Engineer: The target is an ArsR family transcriptional regulator from Spirochaetota, possibly just one domain of it: MITFKYGEALVWAVRDPERSRIIRLLAERRAHVSDIEQELGIPAHRVVSHLELLASVNLVEHTVTADTYPEYTVSRSMRPLINNYLAIGTQQTGENYPRARS

The starting binder is an antibody Fv: VH: EVQLVESGGDLVKPGGSLKLSCAASGFNFGNYAMSWVRQTPDKRLEWVATISGKRGKTYYPDSVKGRFTISRDNAKNTLYLQMSSLKSEDSAMYYCARAFFFFRALFLYWGQGTLVTVSA VL: DIVMTQSPSSLTVTAGEKVTMSCTSSQSLYDPRLNSHFVTWYQQKPGQPPKVLIYWMEFRYSGVPDRFTGSGSGTDFTLTISSVQAEDLAVYYCQNGLNIPATFGGGTKLELK

Computed backbone of the complex, before any changes:
């Protein structure tokens, strides 16, 4: 079992390229599993596994609506840290990457 | 680590009442739907109740509807099952479980259970 | 309600043998939005709660040995253990994960000689 301090969970989680892409998407907007699958091309069953892992270390959270399955977003408490991480990465890669909008 | 610890199981007479508790730790309890699942003496598994995380919406099968009430105290990280009008067919090991997808019941984490016996 | 029917009710096998057990549902468990069948397989060892082995018909949960394989389509589902180990002594349950009520099969008890 791996125990993480606040910032270490993010560094560890983003070592997986798929989890990194999921965190980027969820930092910009809420999404369902099917939205993540469609936009990122990651099979839904792997998306679910990544989301469970991210939730276990408090990087993402979800809501349940009355008539649909959950929407996911980055954890409110971790958002400043995640935003700083993504801003550093954006500067190093430039500004021309595609952005997903809802 | 996710931990779920049930308590409150006992021997009760038919028509009696009992309240079960489940202490949860290792996750953000208020964000997850929580369920009770029971295992009868013949080893059959039966879903008993679900409560959503934030809205507190409750769901029951017909077998317990009107007799059982699921509730939660998110400040105490505790799930409850109030049982009334107990019948012999309610005798079972009662498990607390965390659902992963609310309407796609997938019970990833289970407690060790608490035993309820209803006997004249 | 979706009825889940398991067979056989019990199996006795020798360690190292391949084991196959069946689960059928009274309605399709397929969800076209996720292109997945929502059947879950649980393992319950004596004196323990159930634990997830396979979710969405075919995907092994974290830490489950690759000797466990789930397959099927529509209403017919199979759990296979390619080479049974002594530690696999358990009851195996399938479960409808598509809708409420969450319904379970009656279980298949695996015993080793």
């Amino acid at each position: 079992m791996i125990t993480f301090k606040y910032g270490e969970a993010l560094v560890w989680a983003v070592r997986d390229p798929e989890r990194s892409r999921i965190i980027r998407l969820l930092a910009e907007r809420r999404a369902h599993v099917s939205d993540i699958e469609q936009e990122l091309g990651i099979p839904a069953h792997r998306v679910v596994s990544h989301l469970e892992l991210l939730a276990s270390v408090n990087l993402v959270e979800h809501t349940v609506t009355a008539d649909t399955y959950p929407e996911y977003t980055v954890s409110r408490s971790m958002r400043p840290l995640i935003n700083n991480y993504l801003a550093i990465g954006t500067q190093q890669t430039g500004e021309n990457y595609p952005r997903a909008r809802s | 680590e996710v931990q779920l610890v049930e308590s409150g199981g006992d021997l009760v007479k038919p028509g009696g009442s009992l309240k079960l508790s489940c202490a949860a730790s290792g996750f953000n309890f208020g964000n997850y739907a929580m369920s009770w699942v029971r295992q009868t003496p013949d080893k059959r598994l039966e879903w008993v109740a679900t409560i959503s995380g934030k809205r507190g919406k409750t769901y029951y099968p017909d077998s317990v509807k009107g007799r059982f009430t699921i509730s939660r105290d998110n400040a105490k990280n505790t799930l409850y099952l109030q049982m009334s009008s107990l019948k012999s067919e309610d005798s079972a090991m009662y498990y607390c479980a965390r659902a992963f997808f609310f309407f796609r019941a997938l019970f990833l984490y289970w407690g060790q259970g608490t035993l309820v016996t209803v006997s004249a | 309600d979706i009825v889940m029917t398991q067979s056989p009710s019990s199996l006795t096998v020798t360690a190292g043998e391949k084991v196959t057990m069946s689960c059928t549902s009274s309605q399709s468990l397929y969800d076209p939005r996720l292109n997945s069948h929502f059947v879950t397989w649980y393992q319950q060892k004596p004196g323990q709660p159930p634990k997830v082995l396979i979710y969405w018909m075919e995907f092994r949960y974290s830490g489950v040995p690759d000797r466990f394989t789930g397959s099927g389509s529509g209403t017919d589902f199979t759990l296979t253990i390619s080479s049974v180990q002594a530690e696999d002594l358990a009851v195996y349950y399938c479960q409808n994960g598509l809708n409420i009520p969450a319904t379970f099969g009656g279980g298949t008890k695996l015993e080793l000689k």

Which part of the target are we looking at?

Analyst: The site includes helical residues from Ala44 to Ser56, along with Ile2, Val33 and Ser34. Beside them lie strand residues Val60 to His62 and Tyr72, and loop residues such as Asn58, Tyr69 and Pro70. Numbering is sequential along each chain; H: and L: mark the antibody's heavy and light chains, and residues without a prefix are the target's. All structures and binding effects here are computed, not measured.

Engineer: The first round is L:L34I, in CDR-L1. How does it fare?

Analyst: It comes out behind in the prediction. Isoleucine keeps leucine's size but branches closer to the backbone. Neither the start nor the mutant has a reliable placement on the target, so contacts cannot explain the drop.

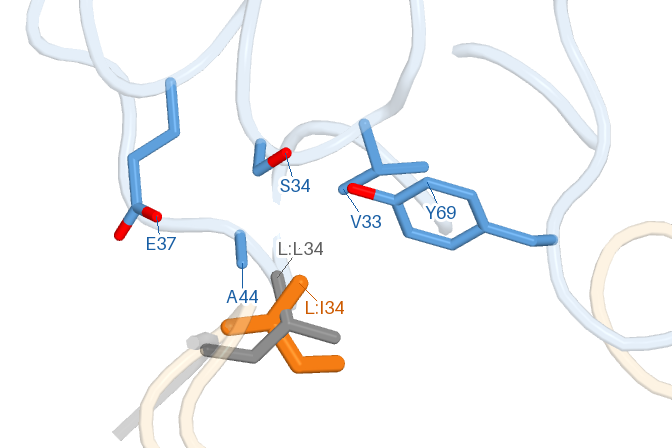
L:L34I near Val33, Ser34 and Tyr69, with the old side chain gray, the new one orange and target residues blue. Throughout, dashed lines are the polar contacts of just the one model drawn; the description keeps to bonds found in a majority of the models.

Engineer: What about L:F59E, in CDR-L2?

Analyst: This also comes out behind the start in the prediction. An aromatic ring becomes a negative charge, but with the binding position still uncertain, no target partner can be blamed.

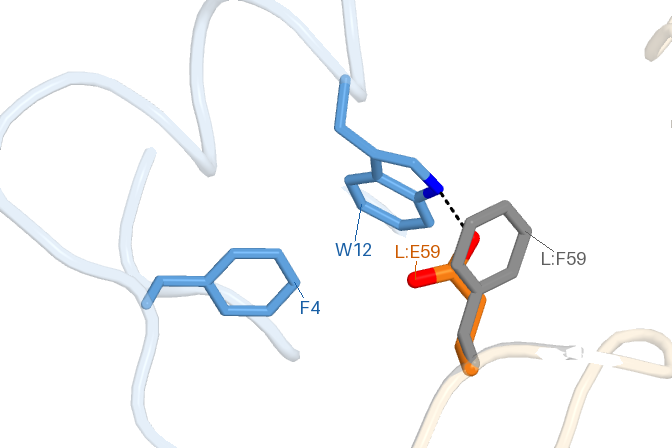
L:F59E near Phe4 and Trp12, with the old binder laid onto the new pose.

Engineer: And H:A105S, in CDR-H3?

Analyst: The prediction puts it about level with the start. Serine adds a hydroxyl to a small side chain, and the pose remains unresolved.

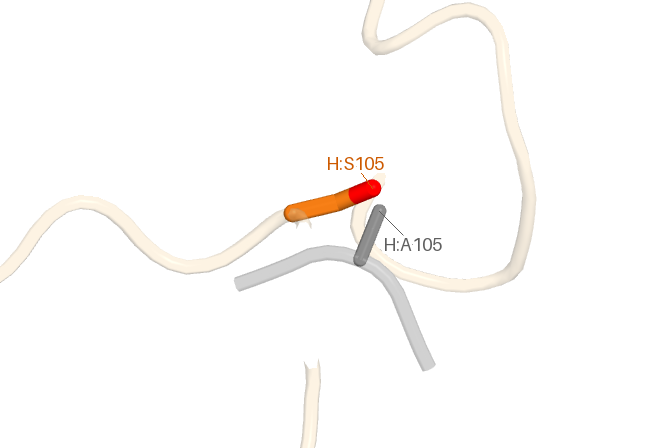
H:A105S, with no target residue close enough to draw.

Engineer: In the same loop, what does H:F103L do?

Analyst: It makes little predicted difference. Leucine keeps the position hydrophobic without the ring, and neither version docks convincingly.

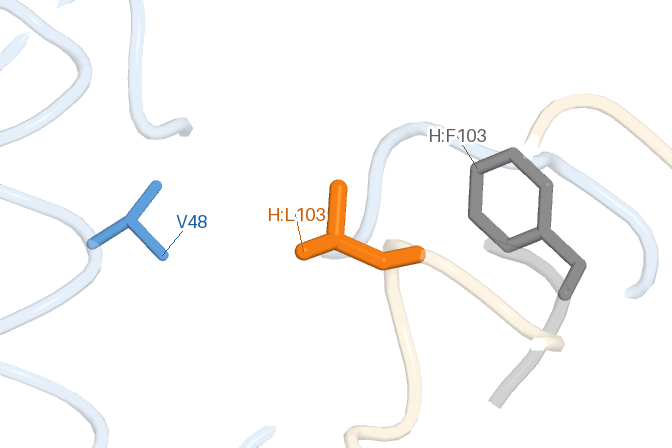
H:F103L near Val48, with the old binder laid onto the new pose.

Engineer: How about H:Y32R, in CDR-H1?

Analyst: It comes out roughly even in the prediction. Trading the aromatic side chain for a flexible, positive one yields no dependable interface.

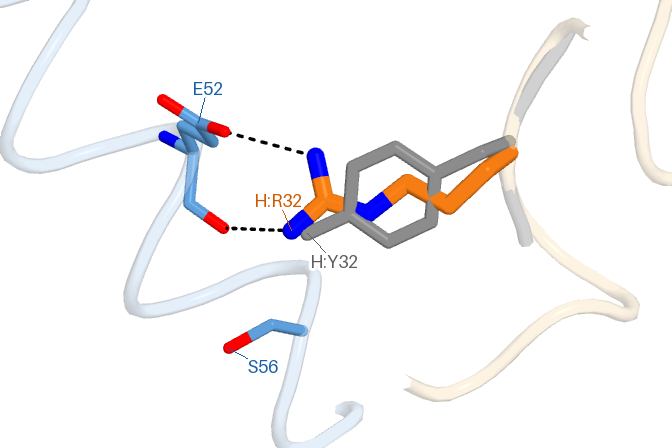
H:Y32R near Glu52 and Ser56, with the old binder laid onto the new pose.

Engineer: Next door, H:A33P?

Analyst: The predicted standing hardly moves. Proline restricts the backbone, but the antibody still finds no definite position.

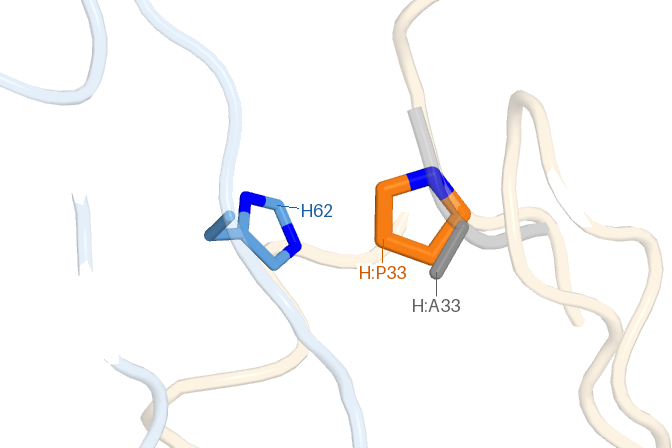
H:A33P near His62, with the old binder laid onto the new pose.

Engineer: Back in CDR-H3, what happens with H:F100L?

Analyst: It ties with the start, more or less, in the prediction. The side chain becomes smaller and aliphatic, but without a trustworthy pose this says little about what the position needs.

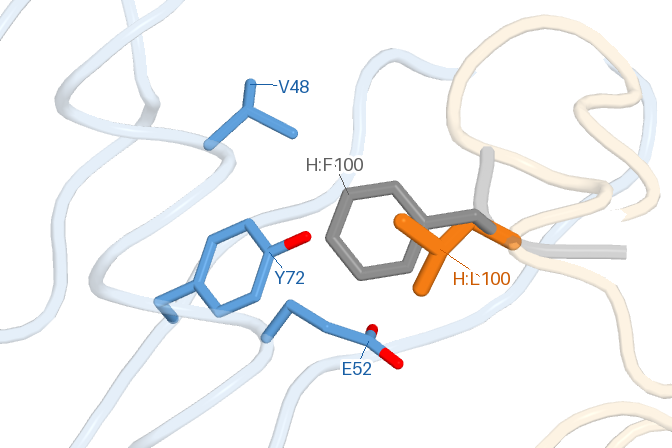
H:F100L near Val48, Glu52 and Tyr72.

Engineer: And H:R104S?

Analyst: Again the prediction is about level. A long, positive CDR-H3 side chain gives way to a short, neutral one, and the placement stays uncertain. The start remains the best design so far.

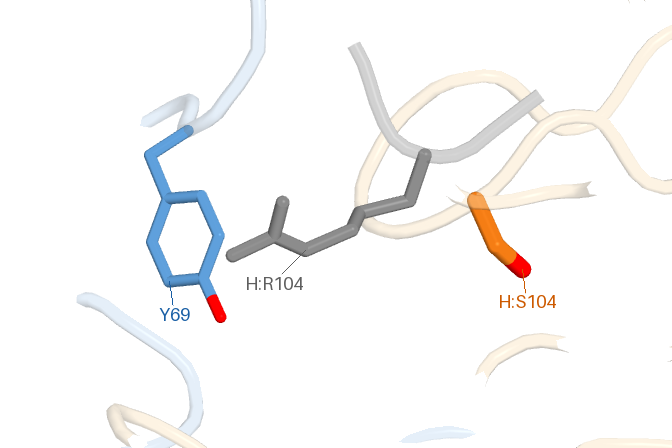
H:R104S near Tyr69.

Engineer: What does H:N28Y, in CDR-H1, give?

Analyst: It comes out far ahead in the prediction, and a credible pose appears. H:Asn28 had no contacts that could be trusted. H:Tyr28 rests against Asn58, and its backbone hydrogen-bonds to the backbone of Ser56. Asparagine has the same backbone groups, so the benefit plausibly comes from the broad ring, which may steady the loop at the end of the target helix. This becomes the best design so far.

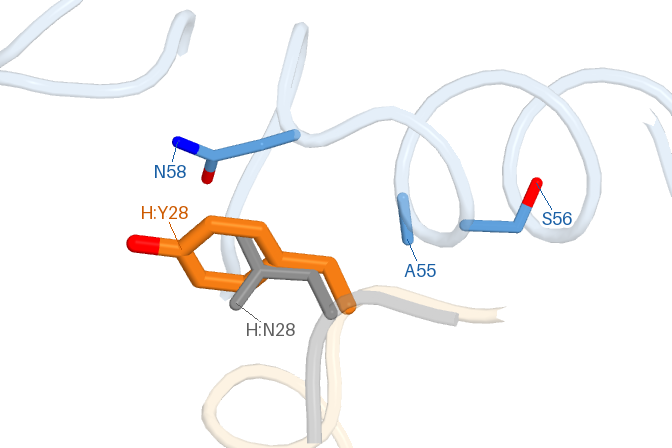
H:N28Y near Ala55, Ser56 and Asn58, with the old binder laid onto the new pose.

Engineer: With H:Tyr28 in place, how does H:Y32F do?

Analyst: It comes out ahead in the prediction. H:Tyr32 hydrogen-bonded to the backbone of Glu52 and Ser56 and lay against those residues and Ala55. H:Phe32 gives up the bonds and the Glu52 contact, keeping its ring against Ala55 and Ser56. A hydroxyl must shed water to enter an interface, so perhaps those bonds did not repay that cost, though the contacts alone do not explain the gain. The mutation is carried forward.

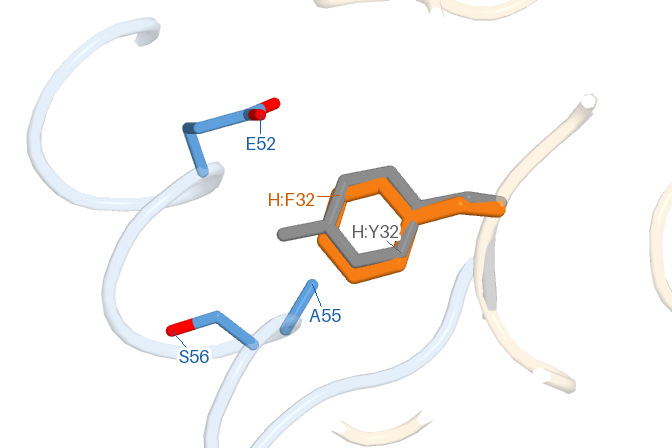
H:Y32F near Glu52, Ala55 and Ser56.

Engineer: On that double mutant, what about H:F103S?

Analyst: The prediction has it ahead, so it joins the best design so far. H:Phe103 only grazed Thr68, and H:Ser103 makes no lasting target contact. However, the pose shifts, and H:Phe101 gains contact with Leu51 and Glu52, plus a hydrogen bond from its backbone to Glu52. Removing a bulky, little-used ring may let CDR-H3 settle against the helix. Leucine here changed little, but it is larger than serine and was tried before there was a stable pose.

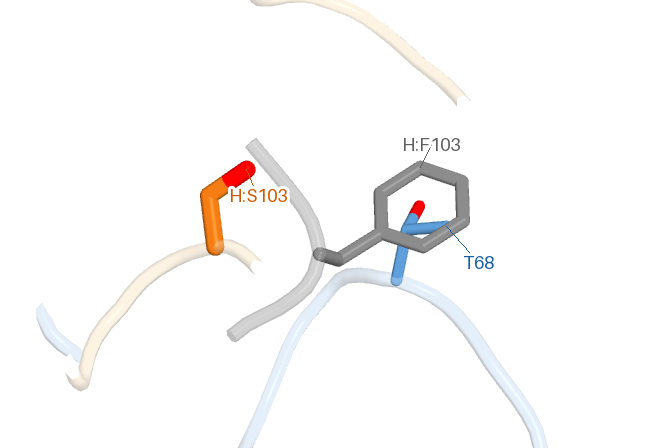
H:F103S near Thr68.

Engineer: Returning to the light chain, what does L:F59W do?

Analyst: It comes out about level with the best design so far in the prediction. L:Phe59 lies against His45, and so does L:Trp59. The larger ring finds no new partner, which suggests that phenylalanine already supplies the useful surface. It stays.

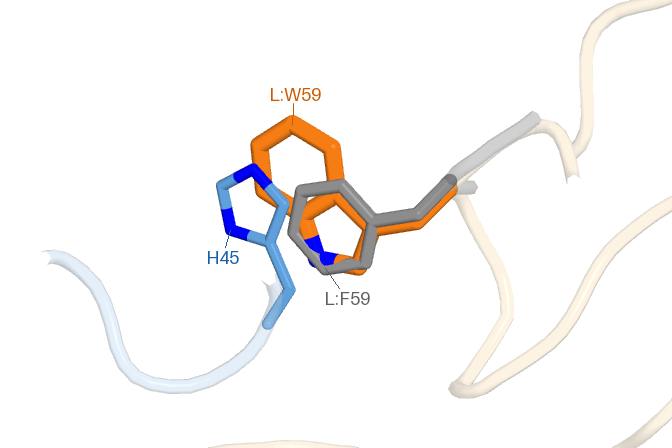
L:F59W near His45.

Engineer: And H:F102I, in CDR-H3?

Analyst: That one comes out behind in the prediction. H:Phe102 reaches Val33, Val48 and Pro70, whereas H:Ile102 retains only Val48. L:Leu34 also loses touch with Ser34. Isoleucine is hydrophobic too, but it seems too short to span this nonpolar patch, so the ring is kept.

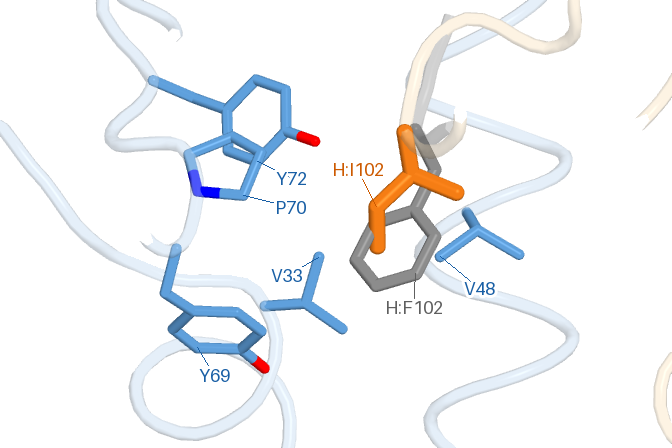
H:F102I near Val33, Val48 and Pro70.

Engineer: What if L:L34I is made again, now on the triple mutant?

Analyst: This time the prediction is roughly even. L:Leu34 touches Val33, Ser34 and Tyr69, while L:Ile34 keeps Val33 and Tyr69, so the Ser34 contact appears to matter little here. The same mutation fell behind on the start, a reminder that an outcome depends on the surrounding design. Isoleucine helps in neither setting, and leucine stays.

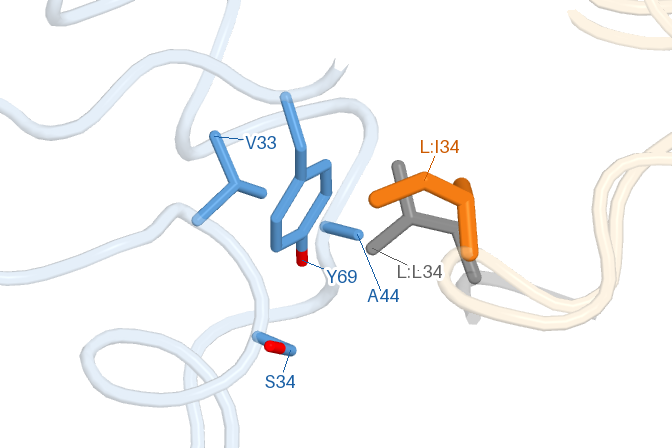
L:L34I near Val33, Ser34 and Tyr69.

Engineer: How does H:F32A fare?

Analyst: It comes out far behind in the prediction. H:Phe32 covered Ala55 and Ser56, but H:Ala32 has no steady hold on the target. H:Phe101 also loses its backbone hydrogen bond to His62. The ring probably both covers the helix and helps position CDR-H3, which a methyl group cannot do. Arginine here made little difference, but it replaced tyrosine in a design with no defined interface to lose.

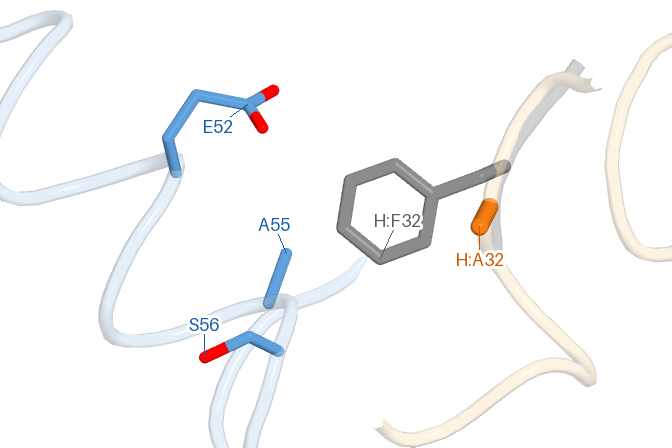
H:F32A near Glu52, Ala55 and Ser56.

Engineer: Which design is best overall?

Analyst: The one carrying H:N28Y, H:Y32F and H:F103S. It comes out far ahead of the start in the prediction, with a confidently modelled interface. Its sequence is: VH: EVQLVESGGDLVKPGGSLKLSCAASGFYFGNFAMSWVRQTPDKRLEWVATISGKRGKTYYPDSVKGRFTISRDNAKNTLYLQMSSLKSEDSAMYYCARAFFFSRALFLYWGQGTLVTVSA VL: DIVMTQSPSSLTVTAGEKVTMSCTSSQSLYDPRLNSHFVTWYQQKPGQPPKVLIYWMEFRYSGVPDRFTGSGSGTDFTLTISSVQAEDLAVYYCQNGLNIPATFGGGTKLELK

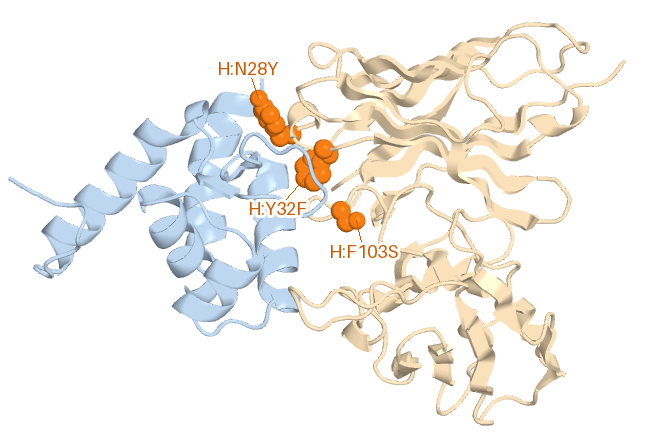
The whole final complex, with the target pale blue, the binder pale orange and side chains that differ from the start as orange spheres.

Engineer: So what does this target want from a binder?

Analyst: The predictions favor aromatic rings in CDR-H1, where the target helix ends. H:Tyr28 meets Ile2 and Asn58 and pairs its backbone with Ser56, while H:Phe32 covers Ala55 and Ser56 and does better without a hydroxyl. H:Phe27 also touches Ser56, and H:Asn31 hydrogen-bonds to Asn58 and the backbone of Ala55 and Val60.

In CDR-H3, they favor a ring at H:102 to span Val33, Val48 and Pro70, and a small residue such as serine at H:103. H:Phe101 lies between the helix and the strands, contacting Leu51, Glu52, Ala55, Val60 to His62 and Tyr72, and H:Phe100 meets Val48 and Glu52. Positive side chains form salt bridges, H:Arg98 with Glu52 and H:Lys54 with Glu61. These last four binder residues were never changed in a stable pose, so their importance is inferred from contacts.

The light chain sets the aromatics L:Tyr55, L:Trp56 and L:Phe59 around His45, and the aliphatic L:Leu34 against Val33 and Tyr69. Tryptophan at L:59 and isoleucine at L:34 bring no predicted gain. Above all, the predictions argue against shrinking the rings at H:32 and H:102, or keeping a bulky one at H:103, where it scarcely reaches the target.